The target is a bacterial superoxide dismutase copper/zinc binding domain-containing protein.

Target sequence: MESKKFLFIILLALFSCNSSNEVYQAEGVFVNQANVNIGTVEIVQQGDGSNFRIHIDTLKPGSYAMHIHEKGECAYPDFLTSGGHHGMKKDGDFYGDFNPIYVKNELSKYTGKLKKFSQTIFLRNIHLDPDSEFTIMDNNRSSIIIHESVQGGKRIACADLYKKY

Starting minibinder: MTADEIIAESRQIVERAGAAHQERHPGEPFVDVEDDFQDVVNEYETGGDRAPAEGFLAELRAKYQ

Computed backbone of the complex, before any changes:
Amino acid sequence: MESKKFLFIILLALFSCNSSNEVYQAEGVFVNQANVNIGTVEIVQQGDGSNFRIHIDTLKPGSYAMHIHEKGECAYPDFLTSGGHHGMKKDGDFYGDFNPIYVKNELSKYTGKLKKFSQTIFLRNIHLDPDSEFTIMDNNRSSIIIHESVQGGKRIACADLYKKY
Amino acid sequence: MTADEIIAESRQIVERAGAAHQERHPGEPFVDVEDDFQDVVNEYETGGDRAPAEGFLAELRAKYQ
């Protein structure tokens, strides 16, 4: 049934047949309070939200809050230029708030070295399409902030997000 | 098999297993597998030791294929 779309491709549809939501992508580099690169984020809009592939190389074991902030500005050392949380809901929560991340204090059984953080996380109602009401890629763009604890506190890492073509 | 091929196959399995995990457990992270994958990749890239990646791929094949 869907194989008929391949004939359509000559005109229209190779773009839609790849089973990928790669129409809208974004990326960023995490920096710490000393402006040192400590990781990356790659984002793909998919369905009613976006997938965030996050890698953090150098962060002490512990639990941290992680949030999308409303401005794509990571002025170290305090990252206050990133503004407040993105995506305020009527109940005072935010679409752009992740569940806390956990950097393990555990050795990899494959390398014998301390594990680093790497996860892919889906957030609903976070879009990269600049025309969406849920976009994080408006004129101010957005950033991702890691806070010192699960309760928030100091902003210890910031990834300034850019559209990926 | 080259190290690049081992890593590419591992990535494919991890991504497929992660998609299956998200379908069964939407909104929950696919922990342990993604971080182990990244750790074995980093070990090869920083030190040239491919043995961790070979061990990881063998376990991925046993568990997810």

All structures here are computed, and each effect on binding is a judgment drawn from a prediction of the interface, not a measurement.

## Tryptophan at 39

What does D39W do in the binder's second helix? It is predicted to impair binding. Asp39 rests against the target's Lys115 and hydrogen-bonds to the backbone of Lys116, whereas the tryptophan variant cannot be placed reliably. The large ring may not fit beside this target loop. The starting design stays.

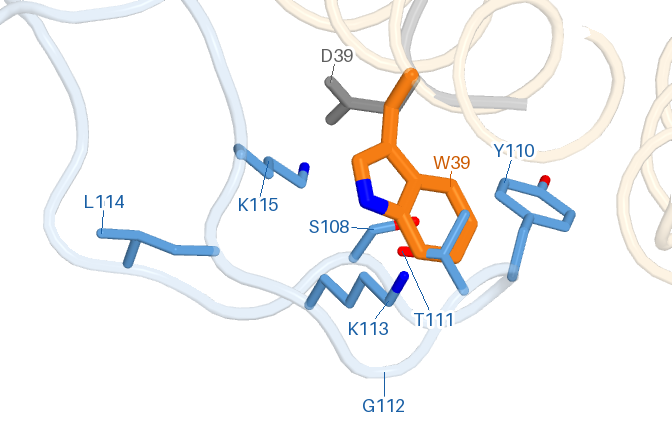
D39W overlaid on the earlier pose near target Ser108, Thr111 and Lys115, with the old side chain gray, the new one orange and target residues blue. These views use one predicted model apiece and draw its polar contacts as dashes; a bond that most other predictions lack is treated as absent in the text.

## Leucine at 35

How does D35L fare, one turn earlier in that helix? Computed binding goes down, so Asp35 stays. The aspartate forms a salt bridge with the target's Lys104, and with leucine no dependable complex emerges. A greasy side chain is probably a poor match for this lysine-rich patch.

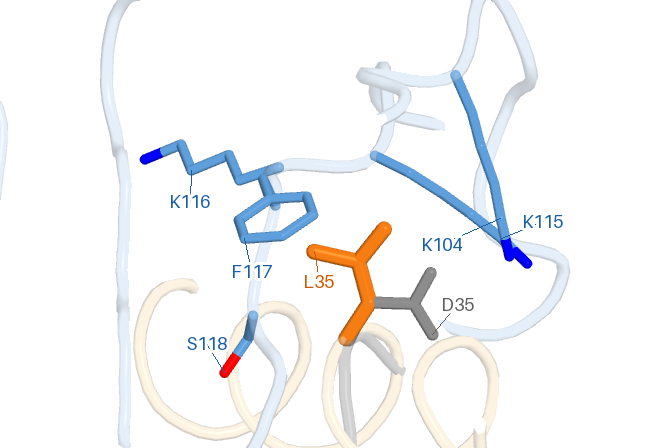
D35L overlaid on the earlier pose, with target Lys104, Lys115 and Ser118.

## Phenylalanine at 43

Does E43F suit the far end of the second helix? It is expected to hurt and is dropped. Glu43 lies against the target's Thr111 and Lys113, pairing its charge with the lysine. Phenylalanine cannot form that salt bridge, which may be why this candidate's placement is uncertain.

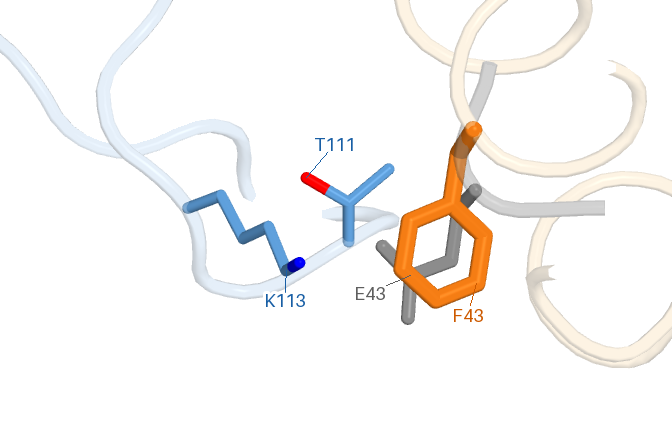
E43F beside target Thr111 and Lys113.

## Positions 29, 34 and 36

What happens when P29I/E34G/D36S alters the binder's first loop and second helix together? The combination is predicted to destabilize the complex, leaving the starting design ahead.

Originally, Pro29 touches the target's Gln119, Glu34 hydrogen-bonds to its Thr120, and Asp36 meets its Tyr110 and pairs with Lys115. The candidate has no trustworthy bound arrangement. Losing acids and putting flexible glycine in a helix could both contribute, but no single mutation can be blamed.

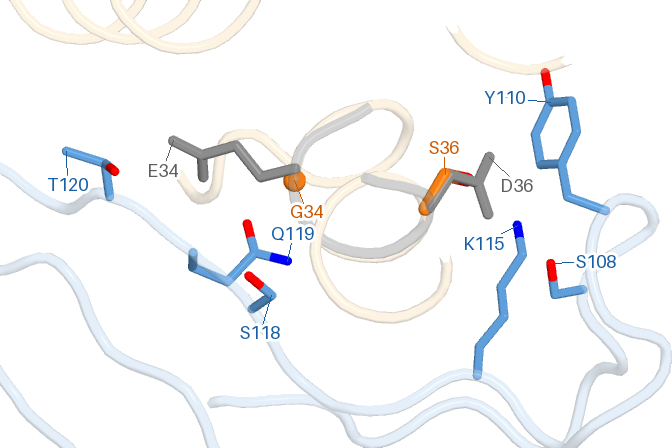
E34G and D36S, with target Tyr110, Lys115, Gln119 and Thr120.

## Aspartate at 59

What comes of E59D, which shortens an acid in the third helix? It is predicted to improve binding and gives the best design so far.

Like glutamate, Asp59 forms a salt bridge with the target's Lys109 while touching and hydrogen-bonding to Tyr110. Elsewhere, binder Gln22 gains contact with target Phe122, and binder Asp39 loses its hydrogen bond to Lys116. The contacts offer no clear explanation, though a shorter side chain may give up less freedom on binding.

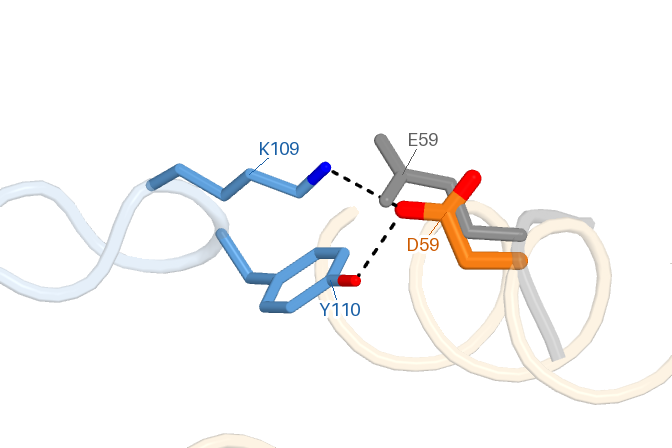
E59D next to target Lys109 and Tyr110.

## Leucine at 56

With Asp59 in place, how does F56L play out in the same helix? Computed binding drops sharply, and Phe56 is retained. Its ring sits against the target's Tyr110, while the leucine candidate finds no convincing pose. Leucine is also hydrophobic, so the size and flat shape of phenylalanine seem to matter.

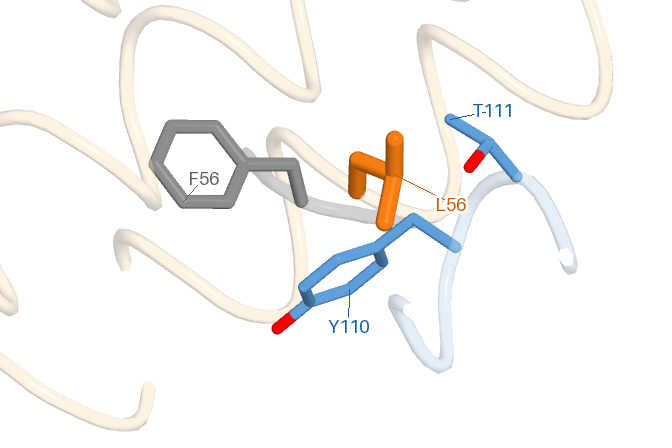
F56L overlaid on the earlier pose, with target Tyr110 and Thr111.

## Arginine at 22

What does Q22R change in the first helix? It is expected to help and is carried forward.

Gln22 touches only the target's Phe122, but Arg22 also reaches Thr120, probably because its longer side chain can lie along that strand. In the binder's loop, the backbone of Gly27 now hydrogen-bonds to that of target Phe122, and the backbone of Phe30 to target Gln119. Binder Arg11 also no longer sits near the like-charged target Arg53.

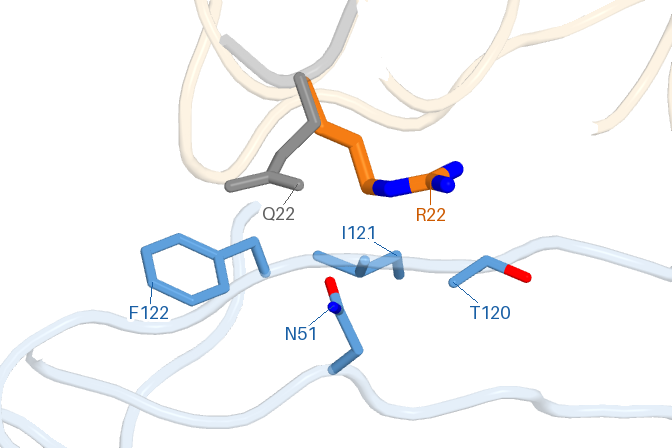
Q22R with target Asn51, Thr120, Ile121 and Phe122.

## Alanine at 32

Where does D32A, at the start of the second helix, leave the design? It is predicted to impair binding, so Asp32 stays. At this stage the aspartate forms salt bridges with the target's Lys104 and Lys115, while alanine makes no lasting contact. The missing charge is the likely cause, and binder Phe30, Glu43 and Pro52 lose contacts too.

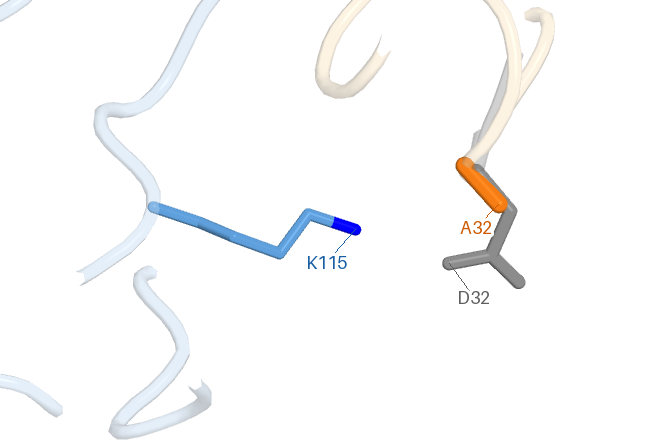
D32A near target Lys115, with the old binder overlaid on the new pose.

## Alanine at 39

How does the same swap work two turns along, as D39A? Computed binding goes up, making this the best design so far.

By now Asp39 only grazes the target, and Ala39 just brushes its Ser108 and Thr111. The binder's neighboring acids change more: Asp35 switches its salt bridge from target Lys104 to Lys115, and Asp36 gains a hydrogen bond to Ser108. A small residue may let the helix settle against the loop, which would also fit the tryptophan result.

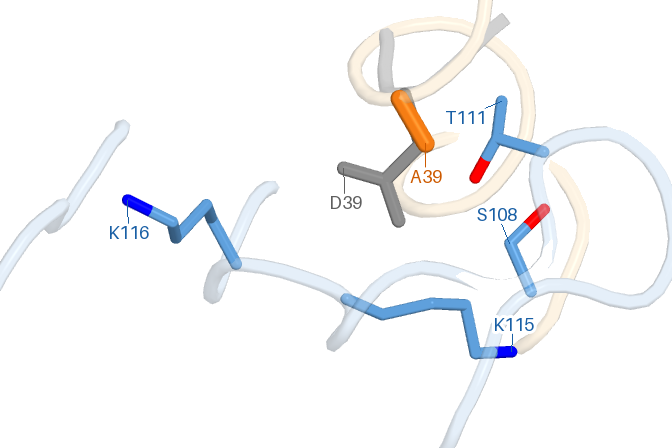
D39A with target Ser108, Thr111, Lys115 and Lys116.

## Leucine at 18

What follows when G18L adds a side chain to the first helix? It is predicted to destabilize the complex severely and is set aside. Gly18 has no persistent contact with the target, yet the leucine candidate cannot be positioned with confidence. Lost contacts do not explain this; the added bulk might crowd the interface or the binder's own fold.

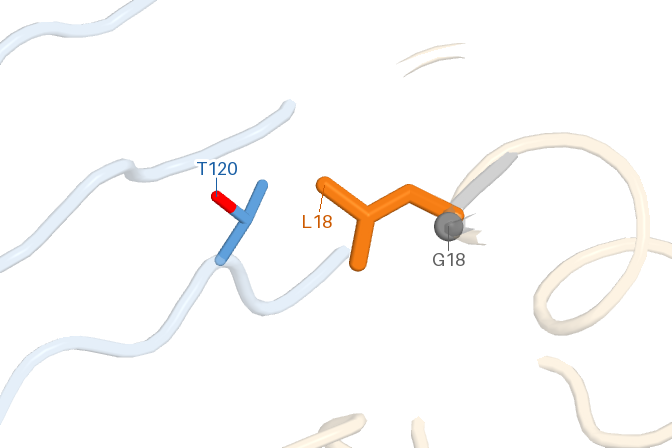
G18L overlaid on the earlier pose near target Thr120.

## Positions 31, 34 and 43

What is the combined effect of V31S/E34D/E43D in the first loop and second helix? The set is predicted to stabilize the complex, and all three mutations are kept.

Val31 only skims the target's Gln119, whereas Ser31 hydrogen-bonds to it through its own backbone. Asp34 still touches Gln119 and bonds to the backbone of target Thr120, but gives up glutamate's other contacts with that threonine. Asp43 preserves the salt bridge with target Lys113.

Elsewhere, binder Pro26 meets target Arg124, and binder Asp35 gains a hydrogen bond to the backbone of target Ser118. The binder's Asp32 and Asp35 lose their salt bridges to Lys115, and Asp36 its bond to Ser108. A better fit along the target strand may outweigh those losses, though the credit cannot be divided.

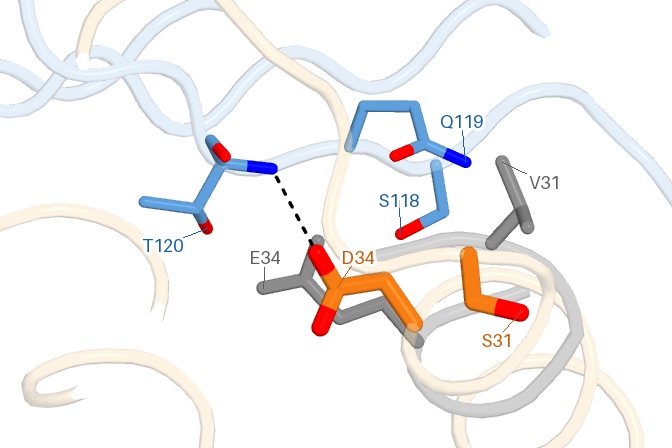
E34D and V31S with target Ser118, Gln119 and Thr120.

## Positions 35, 40 and 56

How does D35T/V40L/F56H fare across the second and third helices? It is expected to hurt badly and is not kept.

Asp35 hydrogen-bonds to the target's Ser118 and Gln119, while binder Val40 and Phe56 both lean on its Tyr110. The candidate yields no reliable complex. It may disturb both the polar and the hydrophobic patch, but the individual effects cannot be separated.

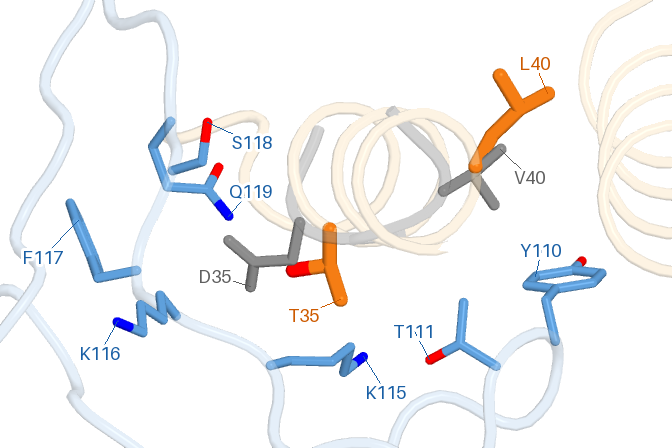
D35T and V40L overlaid on the earlier pose, with target Tyr110, Lys115, Ser118 and Gln119.

## Leucine at 26

Does P26L make a difference in the binder's first loop? Computed binding goes down, so proline remains. Pro26 rests against the target's Arg124, whereas Leu26 contacts Phe122 instead. Proline's rigid ring may hold the loop in a shape that is worth more than the new hydrophobic contact.

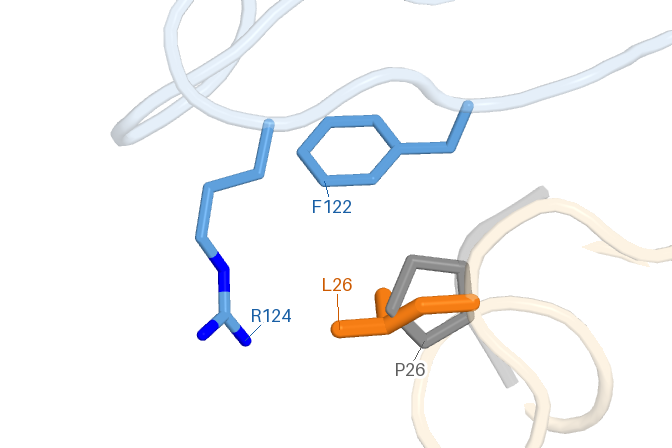
P26L with target Phe122 and Arg124.

## Positions 22, 34 and 35

What if R22F/D34N/D35L removes charges from the first two helices? The candidate is predicted to impair binding greatly, and the best design so far stands.

Phe22 still covers the target's Thr120, Ile121 and Phe122, but lacks arginine's hydrogen bond to Asn51. Asn34 loses the bond to the Thr120 backbone, and Leu35 touches target Phe117 and Ser118 without aspartate's hydrogen bonds. Binder Phe30 gains a backbone bond to Thr120 and binder Ser31 settles against Gln119, but these apparently cannot offset the combined polar losses.

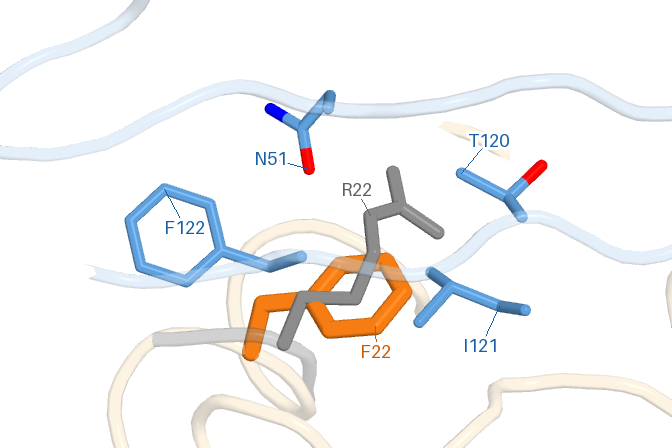
R22F with target Asn51, Thr120, Ile121 and Phe122.

## Proline at 22

How does the first helix respond to R22P? Computed binding falls steeply, and Arg22 is kept. Proline only brushes the target's Asn51 and loses arginine's contacts along the strand. Binder Pro26 also leaves target Arg124, and binder Gly27 loses its hydrogen bonds to target Asn99 and Phe122. Proline probably both lacks the reach and distorts the helix leading into the loop.

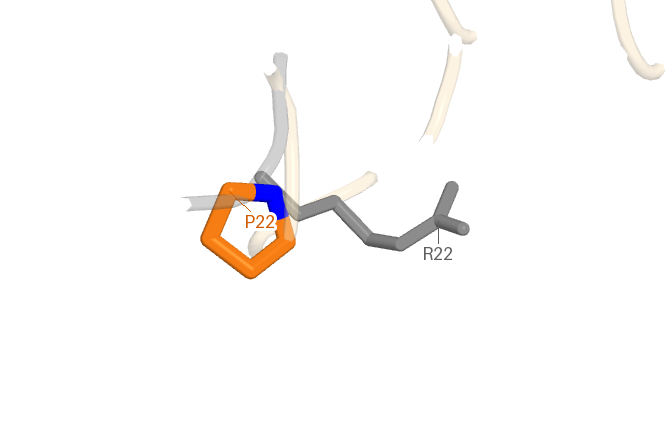
R22P with the old binder overlaid on the new pose and no target residue close enough to draw.

## Tryptophan at 56

What does the larger ring of F56W do in the third helix? It is predicted to destabilize the complex strongly, so Phe56 stays. Phenylalanine fits against the target's Tyr110, but tryptophan leaves no credible bound pose. Since leucine also fares poorly, the site seems to need a particular size and shape, beyond being hydrophobic or aromatic.

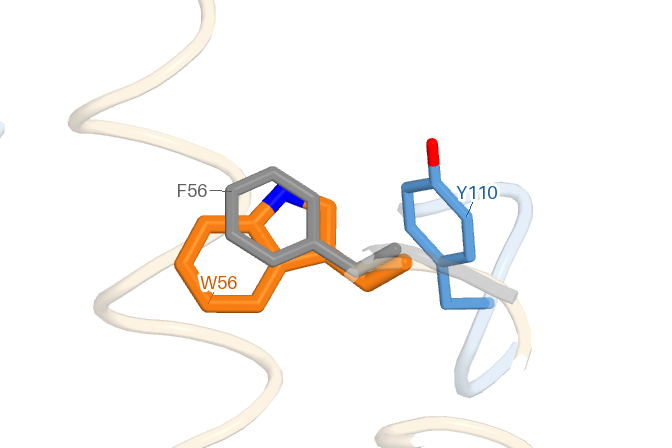
F56W beside target Tyr110.

## What the predictions favor

The best design overall carries Q22R/V31S/E34D/D39A/E43D/E59D. Its interface is modelled with confidence, and its predicted binding is far better than that of the start.

Its sequence: MTADEIIAESRQIVERAGAAHRERHPGEPFSDVDDDFQAVVNDYETGGDRAPAEGFLADLRAKYQ

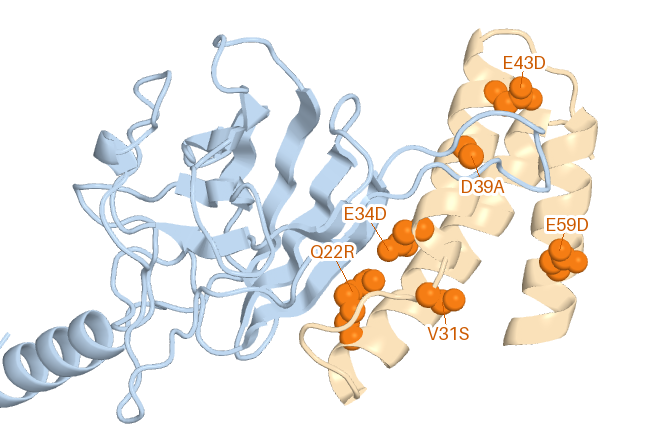
The whole final complex, with the target pale blue, the binder pale orange and side chains that differ from the start as orange spheres.

Around the target's Tyr110, the predictions favor a hydrophobic patch made of binder Val40, Pro52 and Phe56, with phenylalanine strongly preferred to leucine or tryptophan. Acids border it: binder Asp36, Asp43 and Asp59 pair with target Lys115, Lys113 and Lys109, respectively. Binder Asp32 is preferred to alanine while it reaches lysines, though it ends up near the like-charged target Glu106.

Along the target strand from Ser118 to Arg124, the predictions favor hydrogen bonds from binder Asp34, Asp35 and the loop backbone, supported by a long, polar arginine at 22 and proline at 26.

Binder positions 18 and 39 do best small. The changes to avoid are bulk at those sites, proline at 22, and hydrophobic replacements for the acids at 35 and 43.